# Shaping a minibinder for a cyanobacterial ATPase

The surface this binder covers, on an ATPase from Cyanophyceae, is a patch of helices and connecting loops. One loop displays an aspartate, a proline and a phenylalanine, and the helix after it presents a leucine and several charged side chains.

The target sequence, which may be one domain of the protein: MDEIDRLLSQLKTENEQPQPAKPNPQPPAAAQSNGAIDRLLEQVKSDYDRQDREQEEIRQAQLKAEQLKQQQIQQQKREALKQTAQKWLKELDPFSPEGLWFERFAEKYESKLAAAIDYLLENPG

The starting minibinder: SNLSPEEKEVGMSYLRSQKRKVWAKIEAVEADGSLSGAERRARMAPLRAERDRLTDLFFAVKA

Every structure and binding effect described here is computed rather than measured. The binder has 63 residues, so any residue numbered higher belongs to the target.

At the start, the binder's first helix lays Leu15, Arg16, Lys19, Arg20 and Trp23 against the target loop around Pro94 and Phe95. Its second helix faces Glu103 and Glu107 with Arg48, Arg51 and Asp52, while Phe58 and Phe59 meet Phe95 and Leu100. Each candidate is built from the current lead, the best design up to that point.

## Arg20Glu + Arg51His

Modeling suggests that with Arg20Glu + Arg51His the binder loses much of its affinity. Arg20 hydrogen-bonds to the target backbone at Leu89, Lys90 and Leu92, and Arg51 forms salt bridges with Glu103 and Glu107. Glutamate cannot donate those hydrogen bonds, and histidine is shorter than arginine and mostly neutral. Either could explain why this candidate has no reliable docked position.

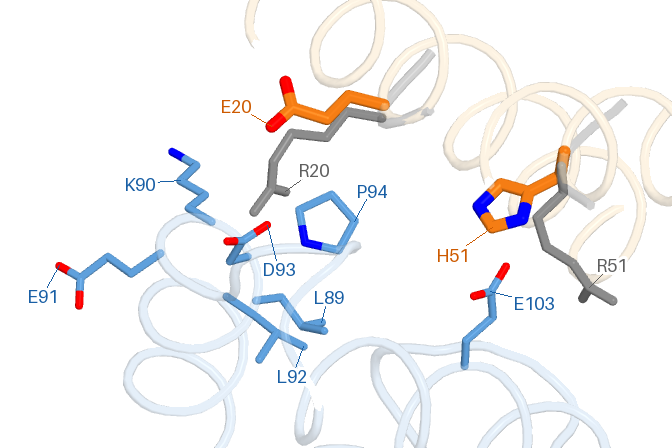
Arg20Glu + Arg51His overlaid on the starting pose near Leu89 to Pro94 and Glu103, with old side chains gray, new ones orange and target residues blue. Each close-up shows one of several predicted models, with close polar atoms joined by dashes; the text counts only contacts that most of the models share.

## Glu27Gly + Leu54Phe

The Glu27Gly + Leu54Phe change seems to do nothing to predicted binding. Glu27 only grazes Lys112 here, so glycine gives up little, and position 54 stays at the fringe of Phe95 with either side chain. The starting design remains the current lead.

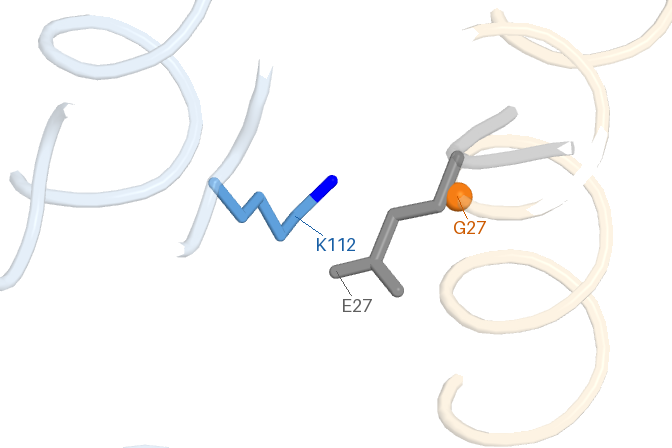
Glu27Gly beside the target's Lys112.

## Lys25Gln + Pro46Glu

The binder with Lys25Gln + Pro46Glu is predicted to outbind the current lead. Neither position keeps steady contact with the target, before or after, so direct contacts do not explain the gain. Replacing a proline may stabilize the second helix, but the mutations are not tested separately.

Both carry forward. In the new lead's model, Trp23 also hydrogen-bonds to Glu103, Glu27 settles against Ser111 and Lys112, and Asp52 pairs with Arg104.

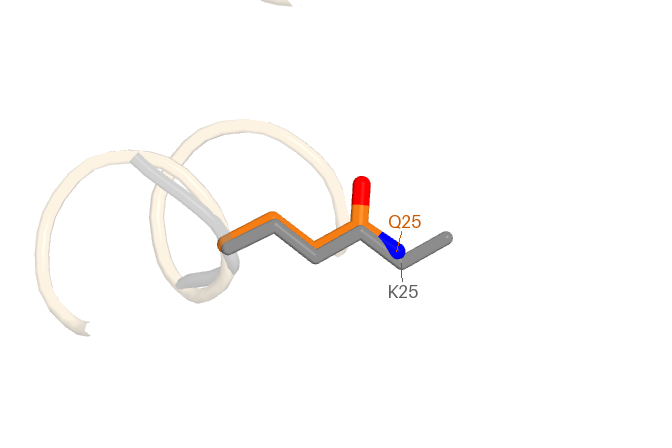
Lys25Gln, with no target residue close enough to draw.

## Leu54Phe + Phe58Gln

Here's the takeaway for Leu54Phe + Phe58Gln: predicted binding deteriorates sharply. No convincing complex emerges. Leu54Phe is tolerated in its earlier pairing, so suspicion falls on Phe58Gln, which replaces an aromatic partner for Phe95 with a polar amide.

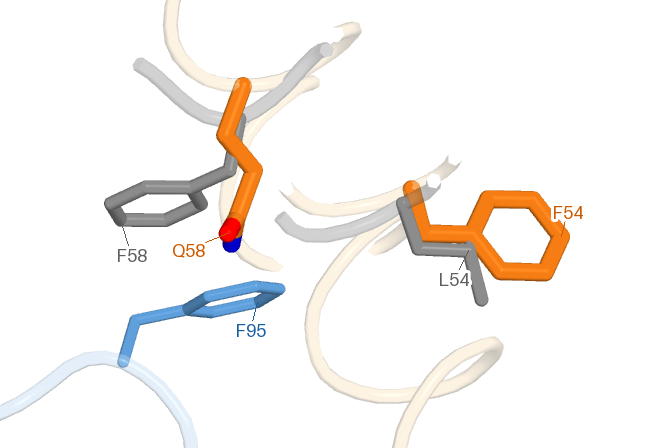
Leu54Phe + Phe58Gln overlaid on the lead's pose beside Phe95.

## Trp23Arg + Asp52His

The Trp23Arg + Asp52His substitutions greatly reduce predicted affinity, leaving the binder's placement uncertain. Trp23 nestles among Leu92, Pro94, Glu103 and Lys112, a site that a flexible, charged arginine probably fills poorly. Histidine also removes the negative charge that Asp52 offers Arg104.

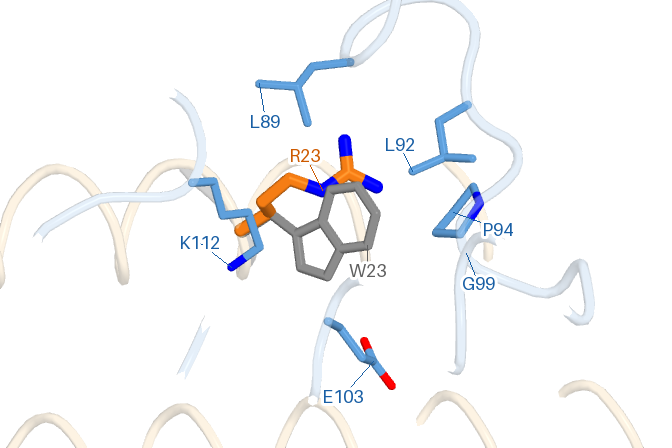
Trp23Arg overlaid on the lead's pose among Leu92, Pro94, Glu103 and Lys112.

## Glu27His + Phe59Lys

Modeling suggests that Glu27His + Phe59Lys costs the binder a great deal of affinity. Glu27 now rests against Ser111 and hydrogen-bonds to the Lys112 backbone, while Phe59 covers Leu100. Neither replacement holds on to the target, so a polar contact and a hydrophobic one disappear together.

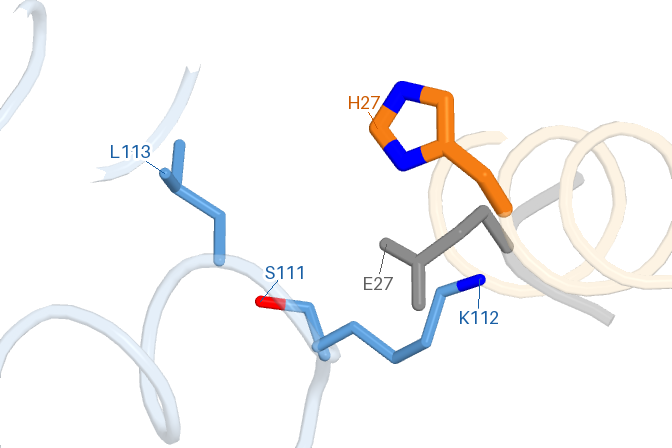
Glu27His beside Ser111, Lys112 and Leu113.

## Arg16Phe + Leu54Ala

The Arg16Phe + Leu54Ala change seems to hurt predicted binding badly, and no dependable pose remains. Arg16 lies against Phe95 and forms a salt bridge with Asp93, which phenylalanine cannot do. Leu54 only brushes Phe95, though shrinking it could also loosen the binder's own packing.

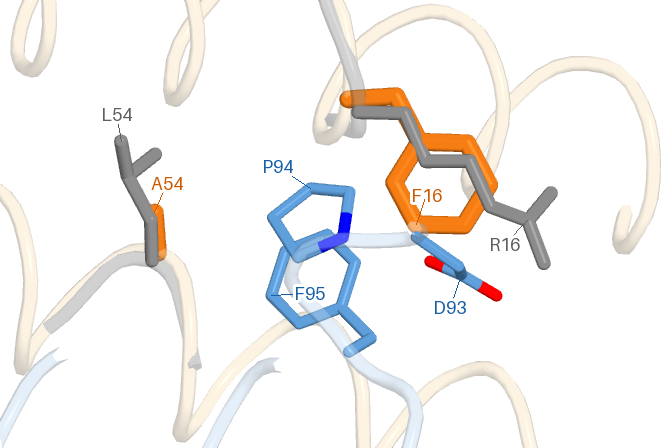
Arg16Phe + Leu54Ala overlaid on the lead's pose near Asp93, Pro94 and Phe95.

## Trp23His + Arg48Lys

The binder with Trp23His + Arg48Lys is expected to fall far short of the current lead. Its docking is unresolved, although both swaps look mild. Histidine offers Leu92 and Pro94 much less surface than tryptophan, and lysine keeps Arg48's charge near Glu107 but lacks its broad, flat tip.

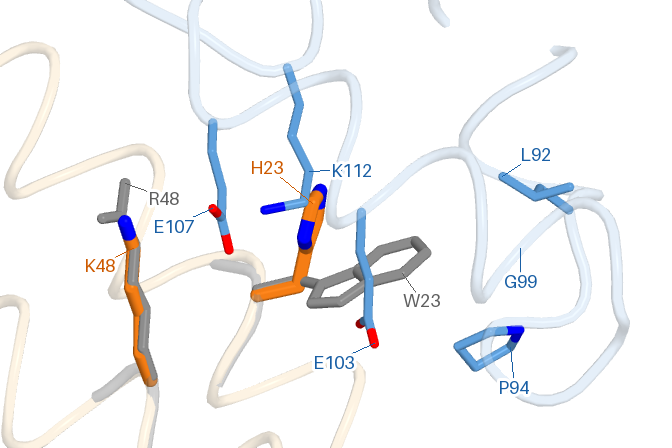
Trp23His + Arg48Lys overlaid on the lead's pose near Leu92, Pro94, Glu103 and Glu107.

## Arg48Gln + Phe58Ile

The takeaway for Arg48Gln + Phe58Ile: computed binding drops steeply. Glutamine removes a positive charge beside Glu107, and isoleucine removes the ring that meets Phe95. With no trustworthy structure for this candidate, either loss is a plausible cause.

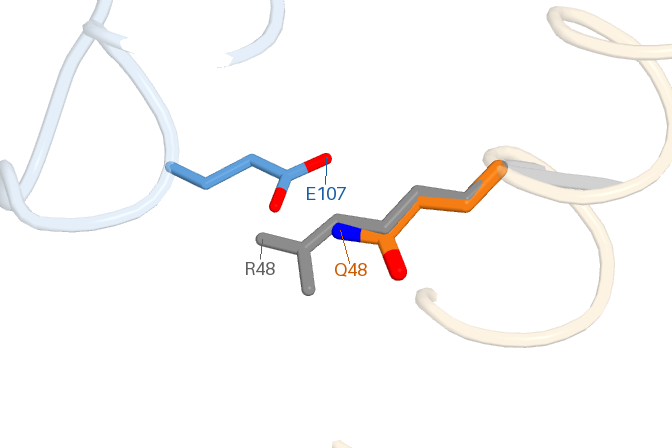
Arg48Gln overlaid on the lead's pose beside Glu107.

## Lys19Leu + Trp23Arg

The Lys19Leu + Trp23Arg mutations severely reduce modeled affinity and yield no clear binding mode. Lys19 lies along Pro94 and Phe95, hydrogen-bonds to the Pro94 backbone and forms a salt bridge with Glu103. Leucine can imitate only the packing. Trp23 is lost too, so the lysine's own contribution stays unknown.

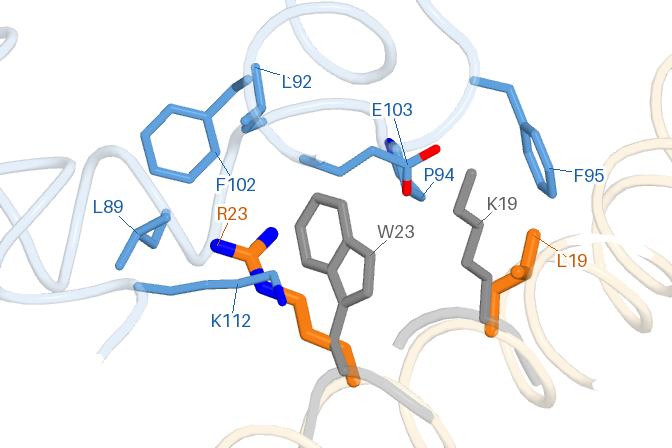
Lys19Leu + Trp23Arg overlaid on the lead's pose near Pro94, Phe95, Glu103 and Lys112.

## Arg20Phe + Arg48Gln

Modeling suggests that with Arg20Phe + Arg48Gln the binder suffers a large loss of affinity. It cannot be placed with confidence. A phenyl ring has no hydrogen-bond donors for the backbone that Arg20 holds, and glutamine again withdraws a charge that complements Glu107.

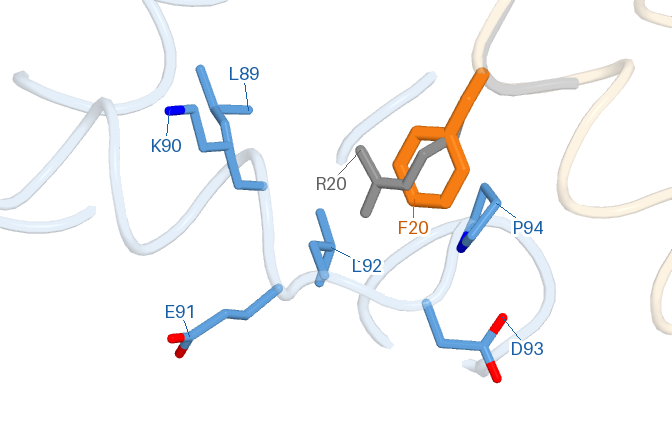
Arg20Phe beside the target stretch from Leu89 to Pro94.

## Arg16Glu + Arg48Glu

The Arg16Glu + Arg48Glu change appears to do serious harm to predicted binding. In the current lead, these arginines meet Asp93 and Glu107. Reversing their charges would set acid against acid, and that repulsion may be why no credible complex results.

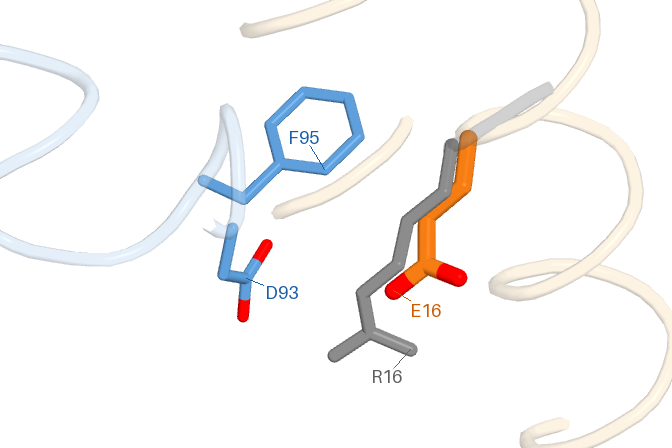
Arg16Glu overlaid on the lead's pose near Asp93 and Phe95.

## Trp23Phe + Arg51Asn

The binder with Trp23Phe + Arg51Asn is predicted to underperform the current lead by a wide margin, with its orientation in doubt. Phenylalanine is aromatic but lacks the ring NH that Trp23 donates to Glu103. Short, neutral asparagine cannot reproduce Arg51's salt bridges, so both mutations probably weaken the hold on the acidic helix.

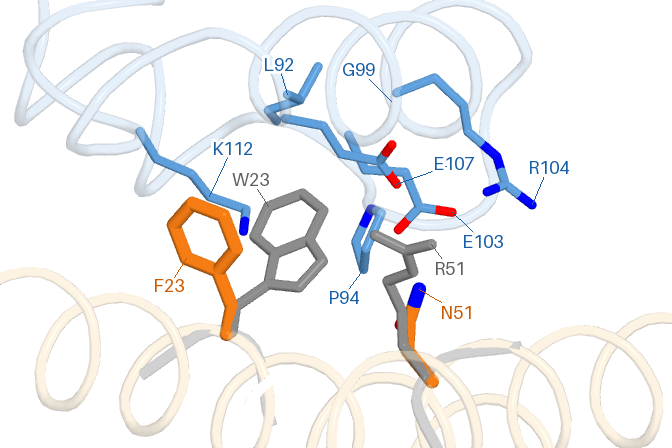
Trp23Phe + Arg51Asn overlaid on the lead's pose near Pro94, Glu103, Arg104 and Glu107.

## Glu30Ala + Phe58Trp

Here's the takeaway for Glu30Ala + Phe58Trp: predicted binding improves. Glu30 sits against Glu110, another acid, whereas alanine hardly reaches it and may relieve some repulsion. Tryptophan keeps the contact with Phe95 and offers it a larger aromatic face. Either or both could account for the gain, and both join the current lead.

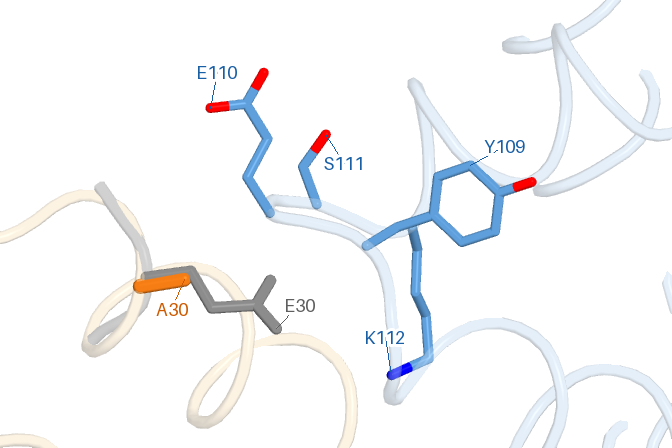
Glu30Ala near Tyr109, Glu110, Ser111 and Lys112.

## Arg48Gln + Asp52Ile

The Arg48Gln + Asp52Ile substitutions strongly reduce expected affinity, and the model finds no settled arrangement. Arg48 meets the negative Glu107 while Asp52 bridges to the positive Arg104. Neutralizing both presumably spoils this charge match, even though it also removes Asp52's like-charge encounter with Glu103.

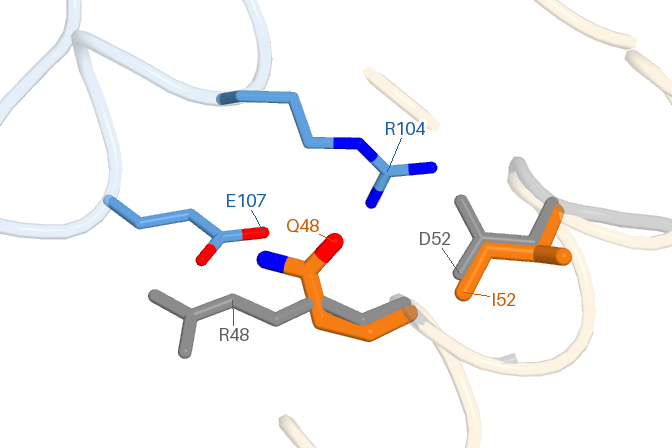
Arg48Gln + Asp52Ile overlaid on the lead's pose near Arg104 and Glu107.

## Leu15Ile + Arg20Ser

Modeling suggests that Leu15Ile + Arg20Ser leaves the binder with far less affinity. Isoleucine only skims Phe95 where leucine rests against it, and serine loses Arg20's backbone hydrogen bonds. Lys19 also stops packing against Pro94, as does Trp23 against Leu92 and Pro94, which suggests that the grip on the whole loop loosens.

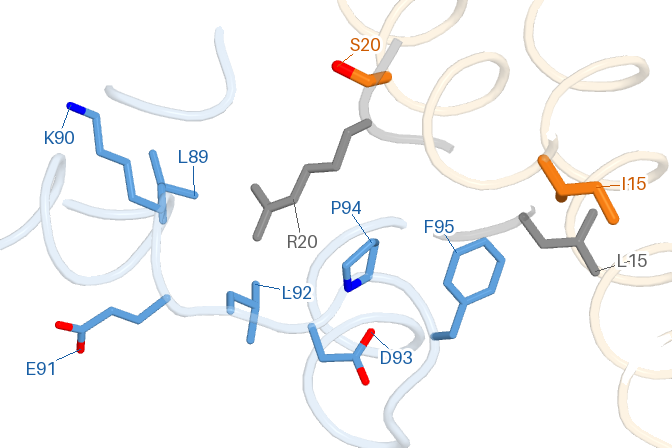
Leu15Ile + Arg20Ser along the target stretch from Leu89 to Phe95.

## Arg20His + Glu27Gln

The Arg20His + Glu27Gln change seems to hurt heavily in the prediction, which gives no reliable pose. Both original residues hydrogen-bond to target backbone. Histidine is probably too short to replace arginine at Leu89, Lys90 and Leu92, and neutral glutamine may be a weaker partner for Lys112.

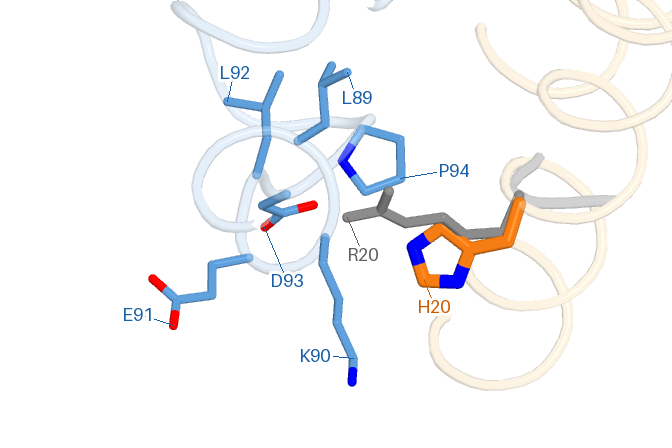
Arg20His overlaid on the lead's pose near Leu89, Lys90 and Leu92.

## Arg16Lys + Asp52Thr

The binder with Arg16Lys + Asp52Thr is computed to trail far behind the current lead. Lysine keeps the Asp93 salt bridge and lies against Pro94 and Phe95, but threonine gives up the bridge to Arg104, and Trp23 slips off Leu92. Those losses may explain the drop, since preserving the charge at position 16 does not prevent it.

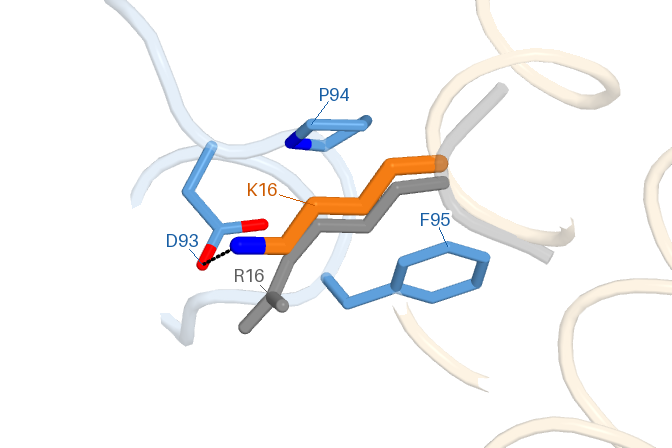
Arg16Lys beside Asp93, Pro94 and Phe95.

## Arg16Ala + Ala30Asn

The takeaway for Arg16Ala + Ala30Asn: modeled binding weakens drastically, and the docking becomes uncertain. Alanine at position 16 cannot pair with Asp93 and offers Phe95 little surface. That is the likelier cause, because Ala30 makes only a glancing contact with Glu110.

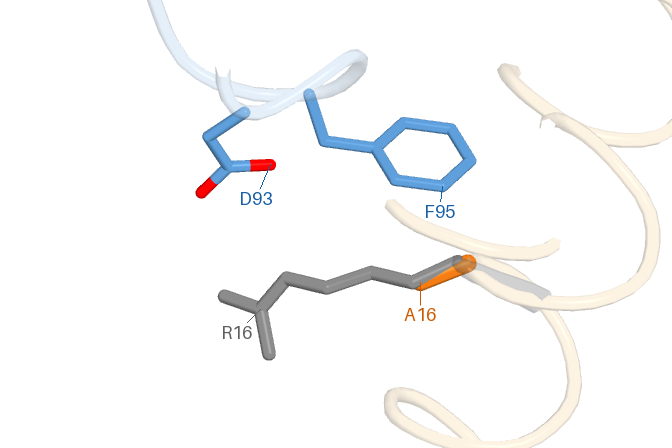
Arg16Ala overlaid on the lead's pose near Asp93 and Phe95.

## What this target wants

The best design carries Lys25Gln + Glu30Ala + Pro46Glu + Phe58Trp. It is predicted to bind far better than the starting design, with a confidently modeled interface.

Its sequence: SNLSPEEKEVGMSYLRSQKRKVWAQIEAVAADGSLSGAERRARMAELRAERDRLTDLWFAVKA

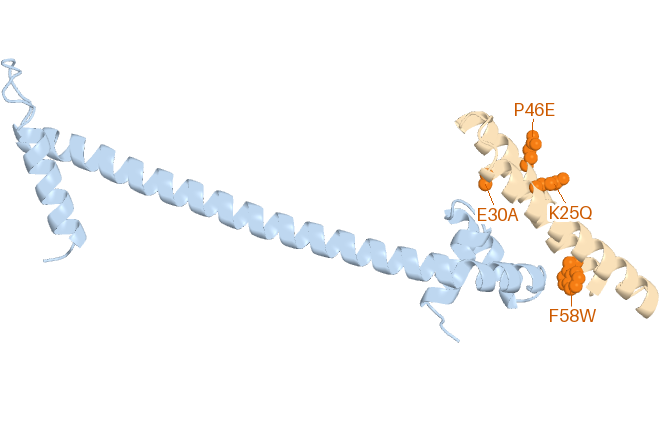
The final complex, with the target pale blue, the binder pale orange and the mutated side chains as orange spheres.

Because the mutations come in pairs, preferences at single positions are inferences. On the first helix, the predictions favor Arg16 beside Asp93, Lys19 reaching Pro94 and Glu103, and Arg20 donating hydrogen bonds to the target backbone. Position 23 suits tryptophan, with its broad ring and NH donor, and Glu27 supplies an acceptor for the Lys112 backbone.

On the second helix, they favor complementary charges: Arg48 and Arg51 toward Glu107 and Glu103, and Asp52 toward Arg104. The target's Phe95 wants hydrophobic cover from Leu15 and a large aromatic at position 58, while Phe59 covers Leu100. A small neutral residue at 30 and removal of the proline at 46 each accompany a gain.

The predictions argue against reversing or neutralizing the paired charges, shortening Arg20, replacing Trp23, or putting polar side chains where aromatic rings meet Phe95 and Leu100.